Tuning a minibinder against a Filimonas receiver domain

An arginine projects from a helix of the target, a response regulator receiver domain-containing protein from Filimonas, and meets acidic, polar and aromatic side chains of a 77-residue minibinder. All structures and effects of sequence changes described here are inferred from computation, not measured.

Target sequence: MLEKPYRLGIIDDDQVYQLILKKTFERTQPGKSVLQFFNGEEAIDFFKSCTIPVHELPDVLLVDINMPYMNGWQFLEALELLSFAHEYNPDIHIISSSPANEDIALAHQYRRVTSYIVKPITKDKLASIIAKA

Starting binder: MPGIKSGKDLTKEDIEEILKSIENGSDDLIKALEKVVDEEKKGYIEDIRDFREDVVAGKNKEESLFLIRLALLMIKQ

Co-folded model of the target and the binder:
């Protein structure tokens, strides 16, 4: 099997955090790349129009909740409407600055969401979720 | 860093002092900062310590110092 170009996808509008997270990933996963989107619409547009085979799409998605226009919950719902949604089953982890129990409980109602992570994710936690996928 | 009661009180001068301290091999200012960082920002102290390991090891020094600066800005936010 050919090594896929991306293991991790990140959907988060915080450009500074995205850079920190990209470098953390690259240092713990040498030779691998991250697929980054800075809003939900950008990510959905990519998935709708991409020519990448489904098996080459990221195995793990980190999805921020608090994004303008299309928030993380709306992104998750839009992801389910993709034509290949039933073929694409990534591990999805919510990332958020909010430790609020209501948000955590809501995340657990989404069957495809594996966990809820309060920002920032540690390098050990990031390595762990990549290894399990 | 006299008079700092919160990570949000970090000035540009404080950030430069912390970076210089790290470059000189000290973690005293990181420890002091950790005591005043808001609970929701404490994870960025871990990022700072992780990148500091590369500075101390002489690996990717300039990039690692830049990433530490970014983490300090996240604490200040």
């Amino acid at each position: 099997m050919l090594e896929k170009p991306y293991r991790l996808g990140i959907i988060d509008d915080d450009q500074v955090y995205q850079l920190i997270l990209k470098k953390t990933f690259e240092r713990t996963q040498p030779g691998k790349s991250v697929l980054q989107f800075f809003n939900g619409e950008e990510a959905i547009d990519f998935f709708k129009s991409c020519t990448i085979p489904v098996h080459e799409l990221p195995d793990v998605l980190l999805v921020d909740i608090n994004m303008p226009y299309m928030n993380g919950w709306q992104f998750l719902e839009a992801l389910e409407l993709l034509s290949f949604a039933h073929e694409y089953n990534p591990d999805i982890h919510i990332i958020s600055s909010s430790p609020a129990n209501e948000d955590i409980a809501l995340a657990h109602q989404y069957r495809r969401v594996t966990s809820y992570i309060v920002k920032p994710i540690t390098k050990d936690k990031l390595a762990s979720i990549i290894a399990k996928a | 860093m006299p008079g700092i009661k919160s990570g949000k009180d970090l000035t540009k001068e404080d950030i430069e002092e912390i970076l210089k301290s790290i470059e000189n091999g000290s973690d005293d200012l990181i420890k002091a900062l950790e005591k005043v960082v808001d609970e929701e920002k404490k994870g960025y102290i871990e990022d700072i310590r992780d990148f500091r390991e590369d500075v101390v090891a002489g690996k990717n020094k300039e990039e690692s110092l830049f990433l530490i600066r970014l983490a300090l800005l996240m604490i200040k936010q």

That arginine is target R27. At the start it forms salt bridges with binder D54 and E63, hydrogen-bonds to S64 and rests against F51. Nearby, target V16, L19 and I20 make a hydrophobic patch. The binder covers this site with its third and fourth helices. Each variant is built from and compared with the working design, the best one so far.

Do E40D, E63K and S64T cost us anything in binding? Prediction: Yes, much binding is lost. Binder E63 pairs with target K23 and R27, so a lysine there probably turns attraction into repulsion. The other swaps alter the hydrogen-bonding serine and a residue grazing target K119, and may share the blame.

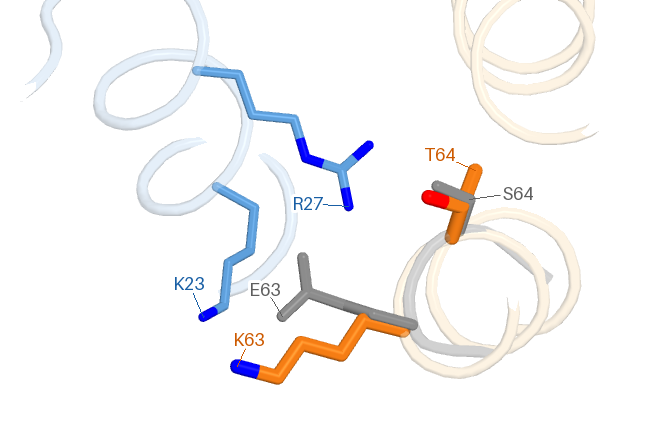
E63K and S64T beside target K23 and R27, with old side chains gray, new ones orange and target residues blue. Each close-up shows one of several predicted models, with close polar atoms joined by dashes; some don't hold up in repeat predictions, and the text doesn't count them.

How would Y44Q, E46Y and L70R change engagement with the target? Prediction: They weaken it greatly. Binder Y44 lies against target Y17 and P120, E46 against T122, and L70 on the hydrophobic patch. The variant has no reliable placement, plausibly because it gives up an aromatic contact and puts a charge on a nonpolar surface.

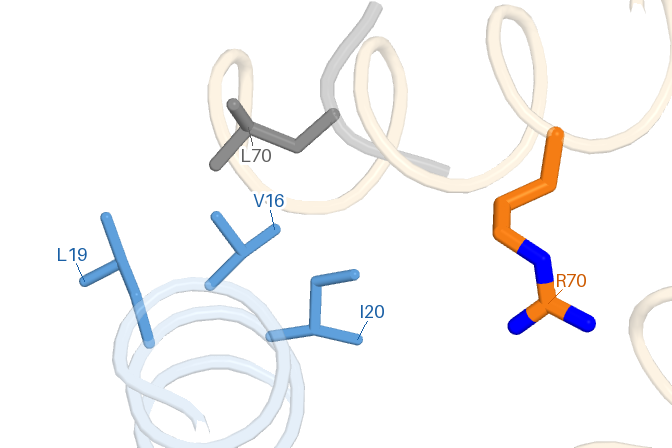
L70R beside target V16, L19 and I20.

Do D54R, L70V and A71K improve recognition of the target? Prediction: No, recognition worsens sharply. Binder D54, a partner of target R27, becomes positive, the leucine on the patch shortens, and a lysine arrives near target I20. Any of these could be responsible.

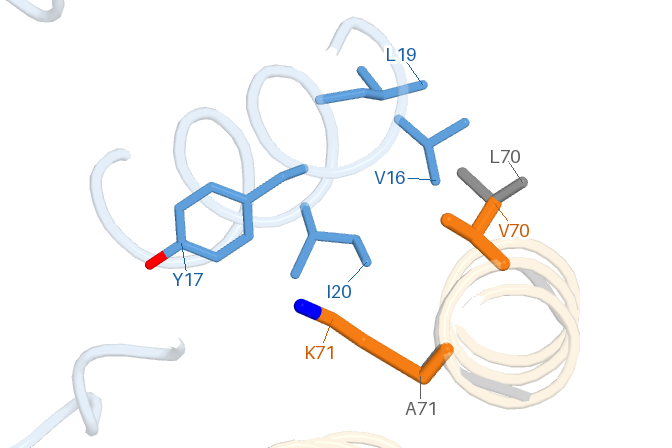
L70V and A71K beside target V16, Y17, L19 and I20.

For the E46F, E63K and L70M variant, which way does binding move? Prediction: Steeply downward. The acid facing target K23 and R27 is again reversed, a likely liability. The new ring near target T122 and the more flexible methionine on the patch cannot be judged separately.

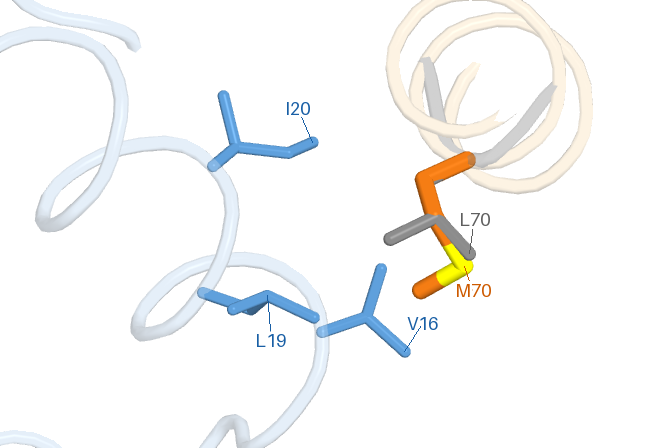
L70M beside target V16, L19 and I20.

Do D50Q, F51M and L70F compromise binding? Prediction: Yes, severely. Glutamine cannot keep binder D50's salt bridge to target K123, and methionine lacks the flat ring that F51 lays against target I20 and R27. Phenylalanine keeps position 70 hydrophobic, though its shape may fit poorly.

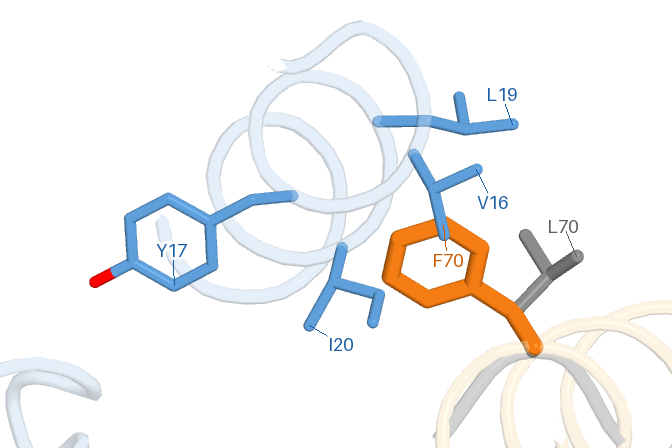
L70F beside target V16, Y17, L19 and I20.

Is there a binding cost to Y44I and M74E? Prediction: Yes, a large one. The binder gives up its ring against target Y17 and P120. Meanwhile, the methionine touching target V16 becomes an acid near target D14, which may repel it.

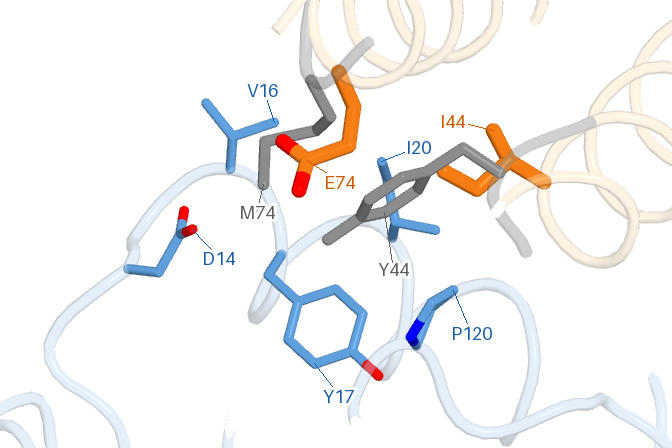
M74E and Y44I beside target D14, V16, Y17, I20 and P120.

How would L70V alone change engagement? Prediction: It weakens engagement greatly, so the starting binder remains the working design. From the fourth helix, L70 reaches target V16, L19 and I20. Valine is also hydrophobic, but it is shorter and less suited to helices, which suggests that this position needs leucine's reach and shape.

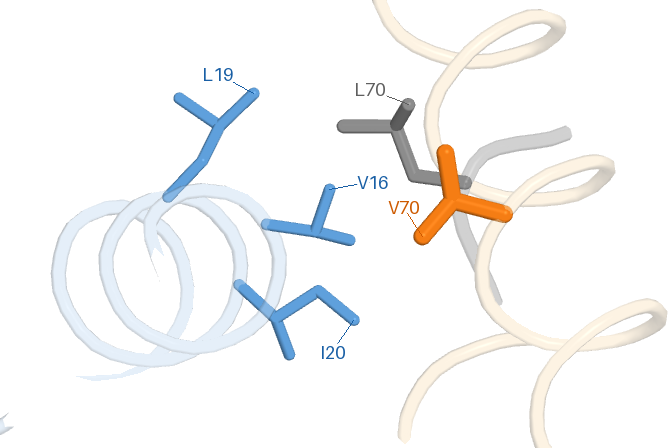
L70V beside target V16, L19 and I20.

Does M74K confer improved recognition? Prediction: Yes, recognition improves. Like the methionine, this fourth-helix lysine touches target V16, and it adds a salt bridge to target D14. A hydrocarbon stem with a positive tip appears well suited to the spot where the patch meets an acidic loop residue. M74K joins the working design.

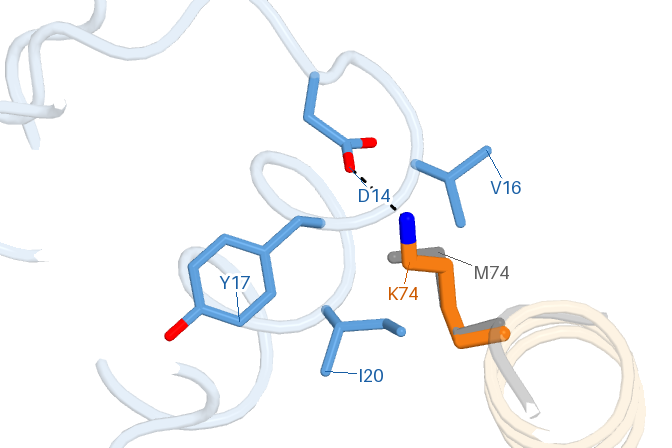
M74K beside target D14, V16, Y17 and I20.

In which direction do E46D and E53D shift binding? Prediction: Upward, and both swaps are kept. On the third helix, E46 lies against target T122 but close to the negative charge of target D124. The shorter aspartate gives up most of that contact and probably eases the repulsion. Binder position 53 has no lasting target contact before or after, though its contribution cannot be excluded.

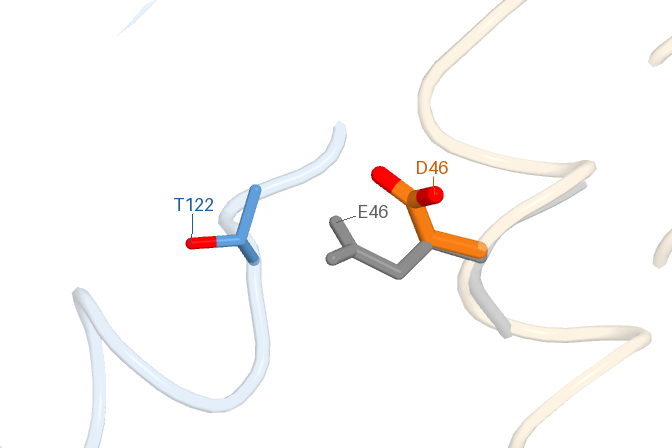
E46D beside target T122.

Is binding compromised by G43Y, F66H and A71W? Prediction: Yes, badly. The original residues only brush target P120, L19 and I20, respectively. Large rings in place of glycine and alanine may crowd the interface, but the variant yields no dependable arrangement to confirm this.

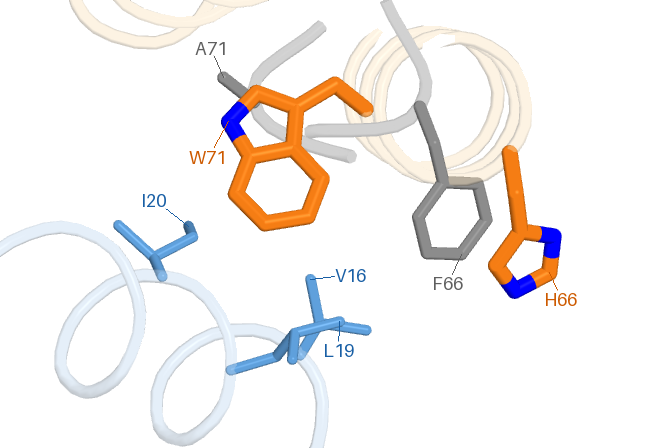
A71W and F66H beside target V16, L19 and I20.

Do E40Y, D46E and F51R cost us any binding? Prediction: Yes, binding is lost. Binder R51 hydrogen-bonds to target T24, but replaces a ring resting on I20 and R27 with a positive charge beside R27. Binder E63 and S64 lose their links to that arginine, and E46 again approaches target D124. These penalties seem to outweigh new packing of binder Y40 against target S98 and V118, and of binder F66 against L19.

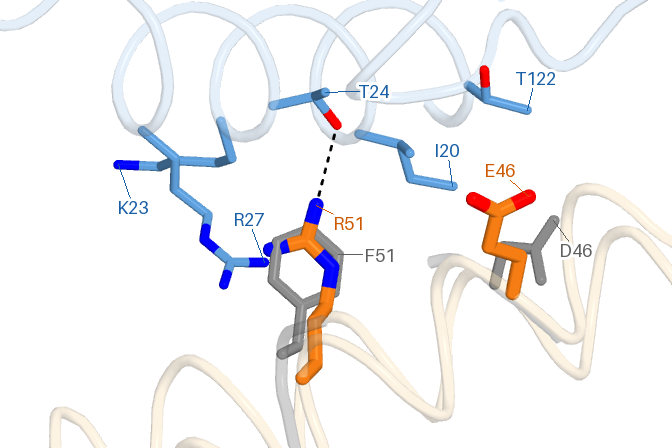
F51R and D46E beside target I20, K23, T24, R27 and T122.

What would F66Y do to engagement? Prediction: It leaves engagement about the same, and the working design keeps F66. Either ring only skims target L19 from the fourth helix, so the added hydroxyl appears to have little to offer.

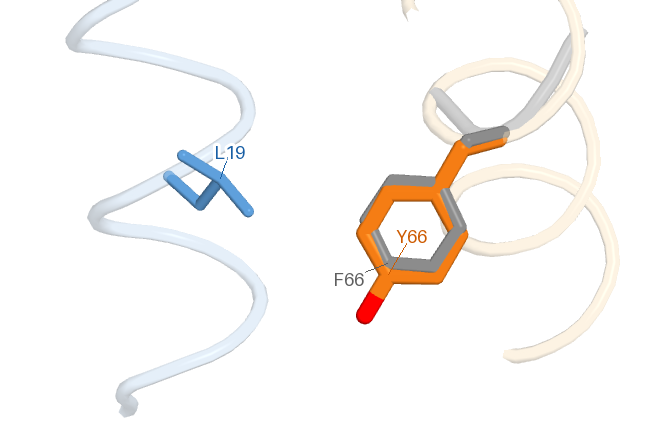
F66Y beside target L19.

Do A32M, E40R and D50G improve recognition? Prediction: Yes, and all three enter the working design. Binder E40 only grazes target K119 and P120, whereas R40 settles against P99 and removes an acid from that end of the helix. G50 forfeits the salt bridge to target K123, but its backbone hydrogen-bonds to R27. Position 32, on the binder's second helix, makes no steady contact either way.

Other contacts shift too. Binder D47 now meets target I20 and T24, and D54 lies against R27, while E63 and S64 let go of R27 and L70 leaves target L19. The gain may reflect this reseating, and no single swap can claim it.

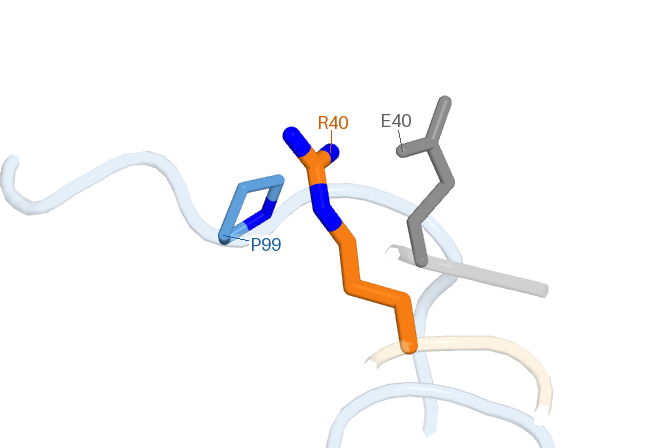
E40R beside target P99.

With F51Y, L67I and L70Y, which way does binding go? Prediction: Far downward. All three sit centrally, with F51 against target I20, K23 and R27, L67 against L19 and K23, and L70 against V16 and I20. Added hydroxyls, extra bulk and altered branching probably disturb this close fit.

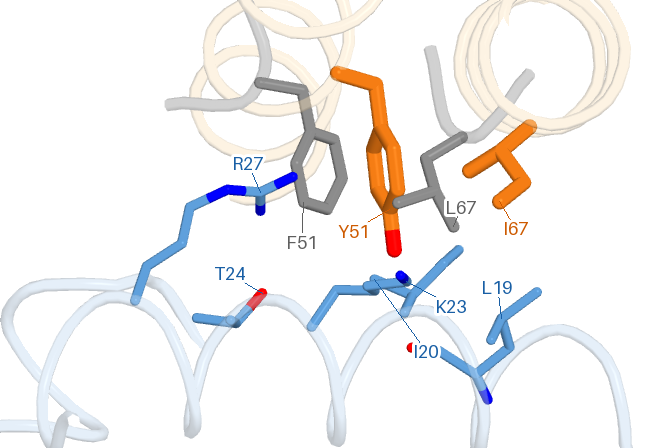
F51Y and L67I beside target L19, I20, K23, T24 and R27.

Do R40K and L70K compromise binding? Prediction: Yes, heavily. R40K keeps the charge near target P99 but loses arginine's flat end. L70K puts a charge against target V16 and I20 and is the likelier cause, given the sensitivity seen with L70V alone.

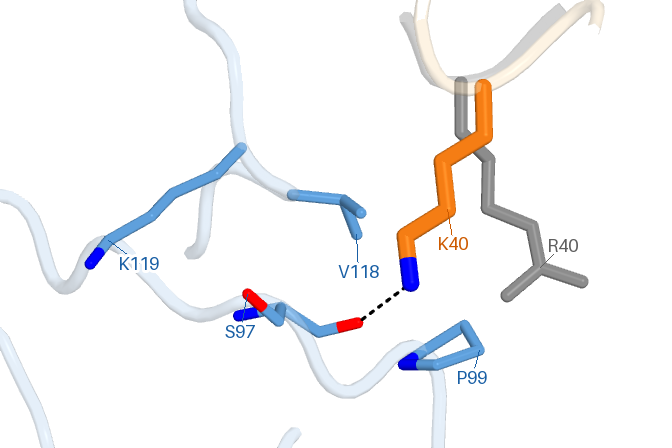
R40K beside target S97, P99, V118 and K119.

Do D47P, A71E and K74R carry a cost in binding? Prediction: Yes, a steep one. Proline removes the side chain that hydrogen-bonds to target T24 and may distort the third helix. Glutamate brings a charge near the nonpolar target I20. Arginine could in principle still pair with target D14, but its own effect is unresolved.

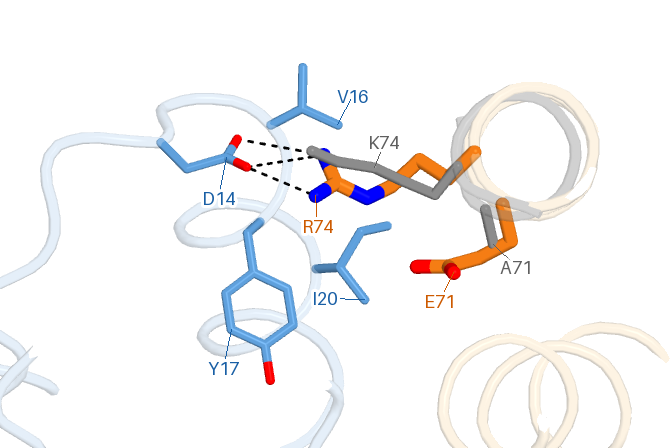
K74R and A71E beside target D14, V16, Y17 and I20.

How would D47A, R49Y and E62K change engagement? Prediction: They strengthen it, and all three are kept. Binder A47 loses the hydrogen bond to target T24 and most contact with I20, and G50's backbone releases R27. In exchange, binder D46 meets target T122 and pairs with K123, and E63 regains its salt bridge to R27. Removing an acid from beside target I20 may help. Binder positions 49 and 62 make no steady target contact, so contacts cannot explain any part they play.

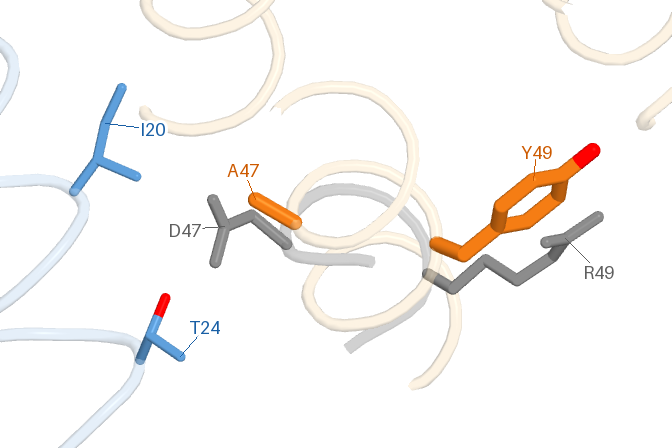
D47A and R49Y beside target I20 and T24.

This last variant is the best overall and is predicted to bind far better than the starting binder. It carries A32M, E40R, E46D, D47A, R49Y, D50G, E53D, E62K and M74K.

Final binder: MPGIKSGKDLTKEDIEEILKSIENGSDDLIKMLEKVVDERKKGYIDAIYGFRDDVVAGKNKKESLFLIRLALLKIKQ

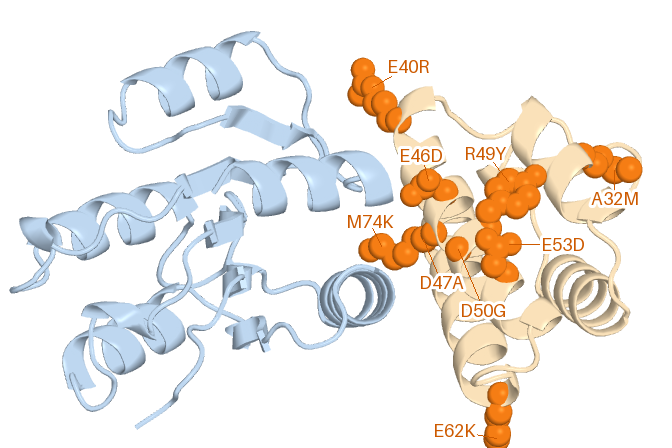
The final complex, with the target pale blue, the binder pale orange and side chains that differ from the start as orange spheres.

The predictions favor a closely fitted hydrophobic center. Binder F51, L67 and L70 cover target V16, L19, I20 and neighboring K23, while the ring of Y44 meets target Y17, I20 and P120. The evidence is firmest for leucine at 70, since the others are changed only alongside further swaps.

Around that center they favor complementary charges: binder D54 and E63, with the hydroxyl of S64, facing target R27, E63 also reaching K23, a short acid at 46 for target K123, and lysine at 74 for target D14. Arginine at 40 rests on target P99. The changes to avoid are shortening L70 and, judging from combined swaps, placing positive charges opposite target K23 and R27, acids close to target D14 or D124, charges on the hydrophobic patch, bulky residues at binder positions 43 and 71, or proline within the third helix.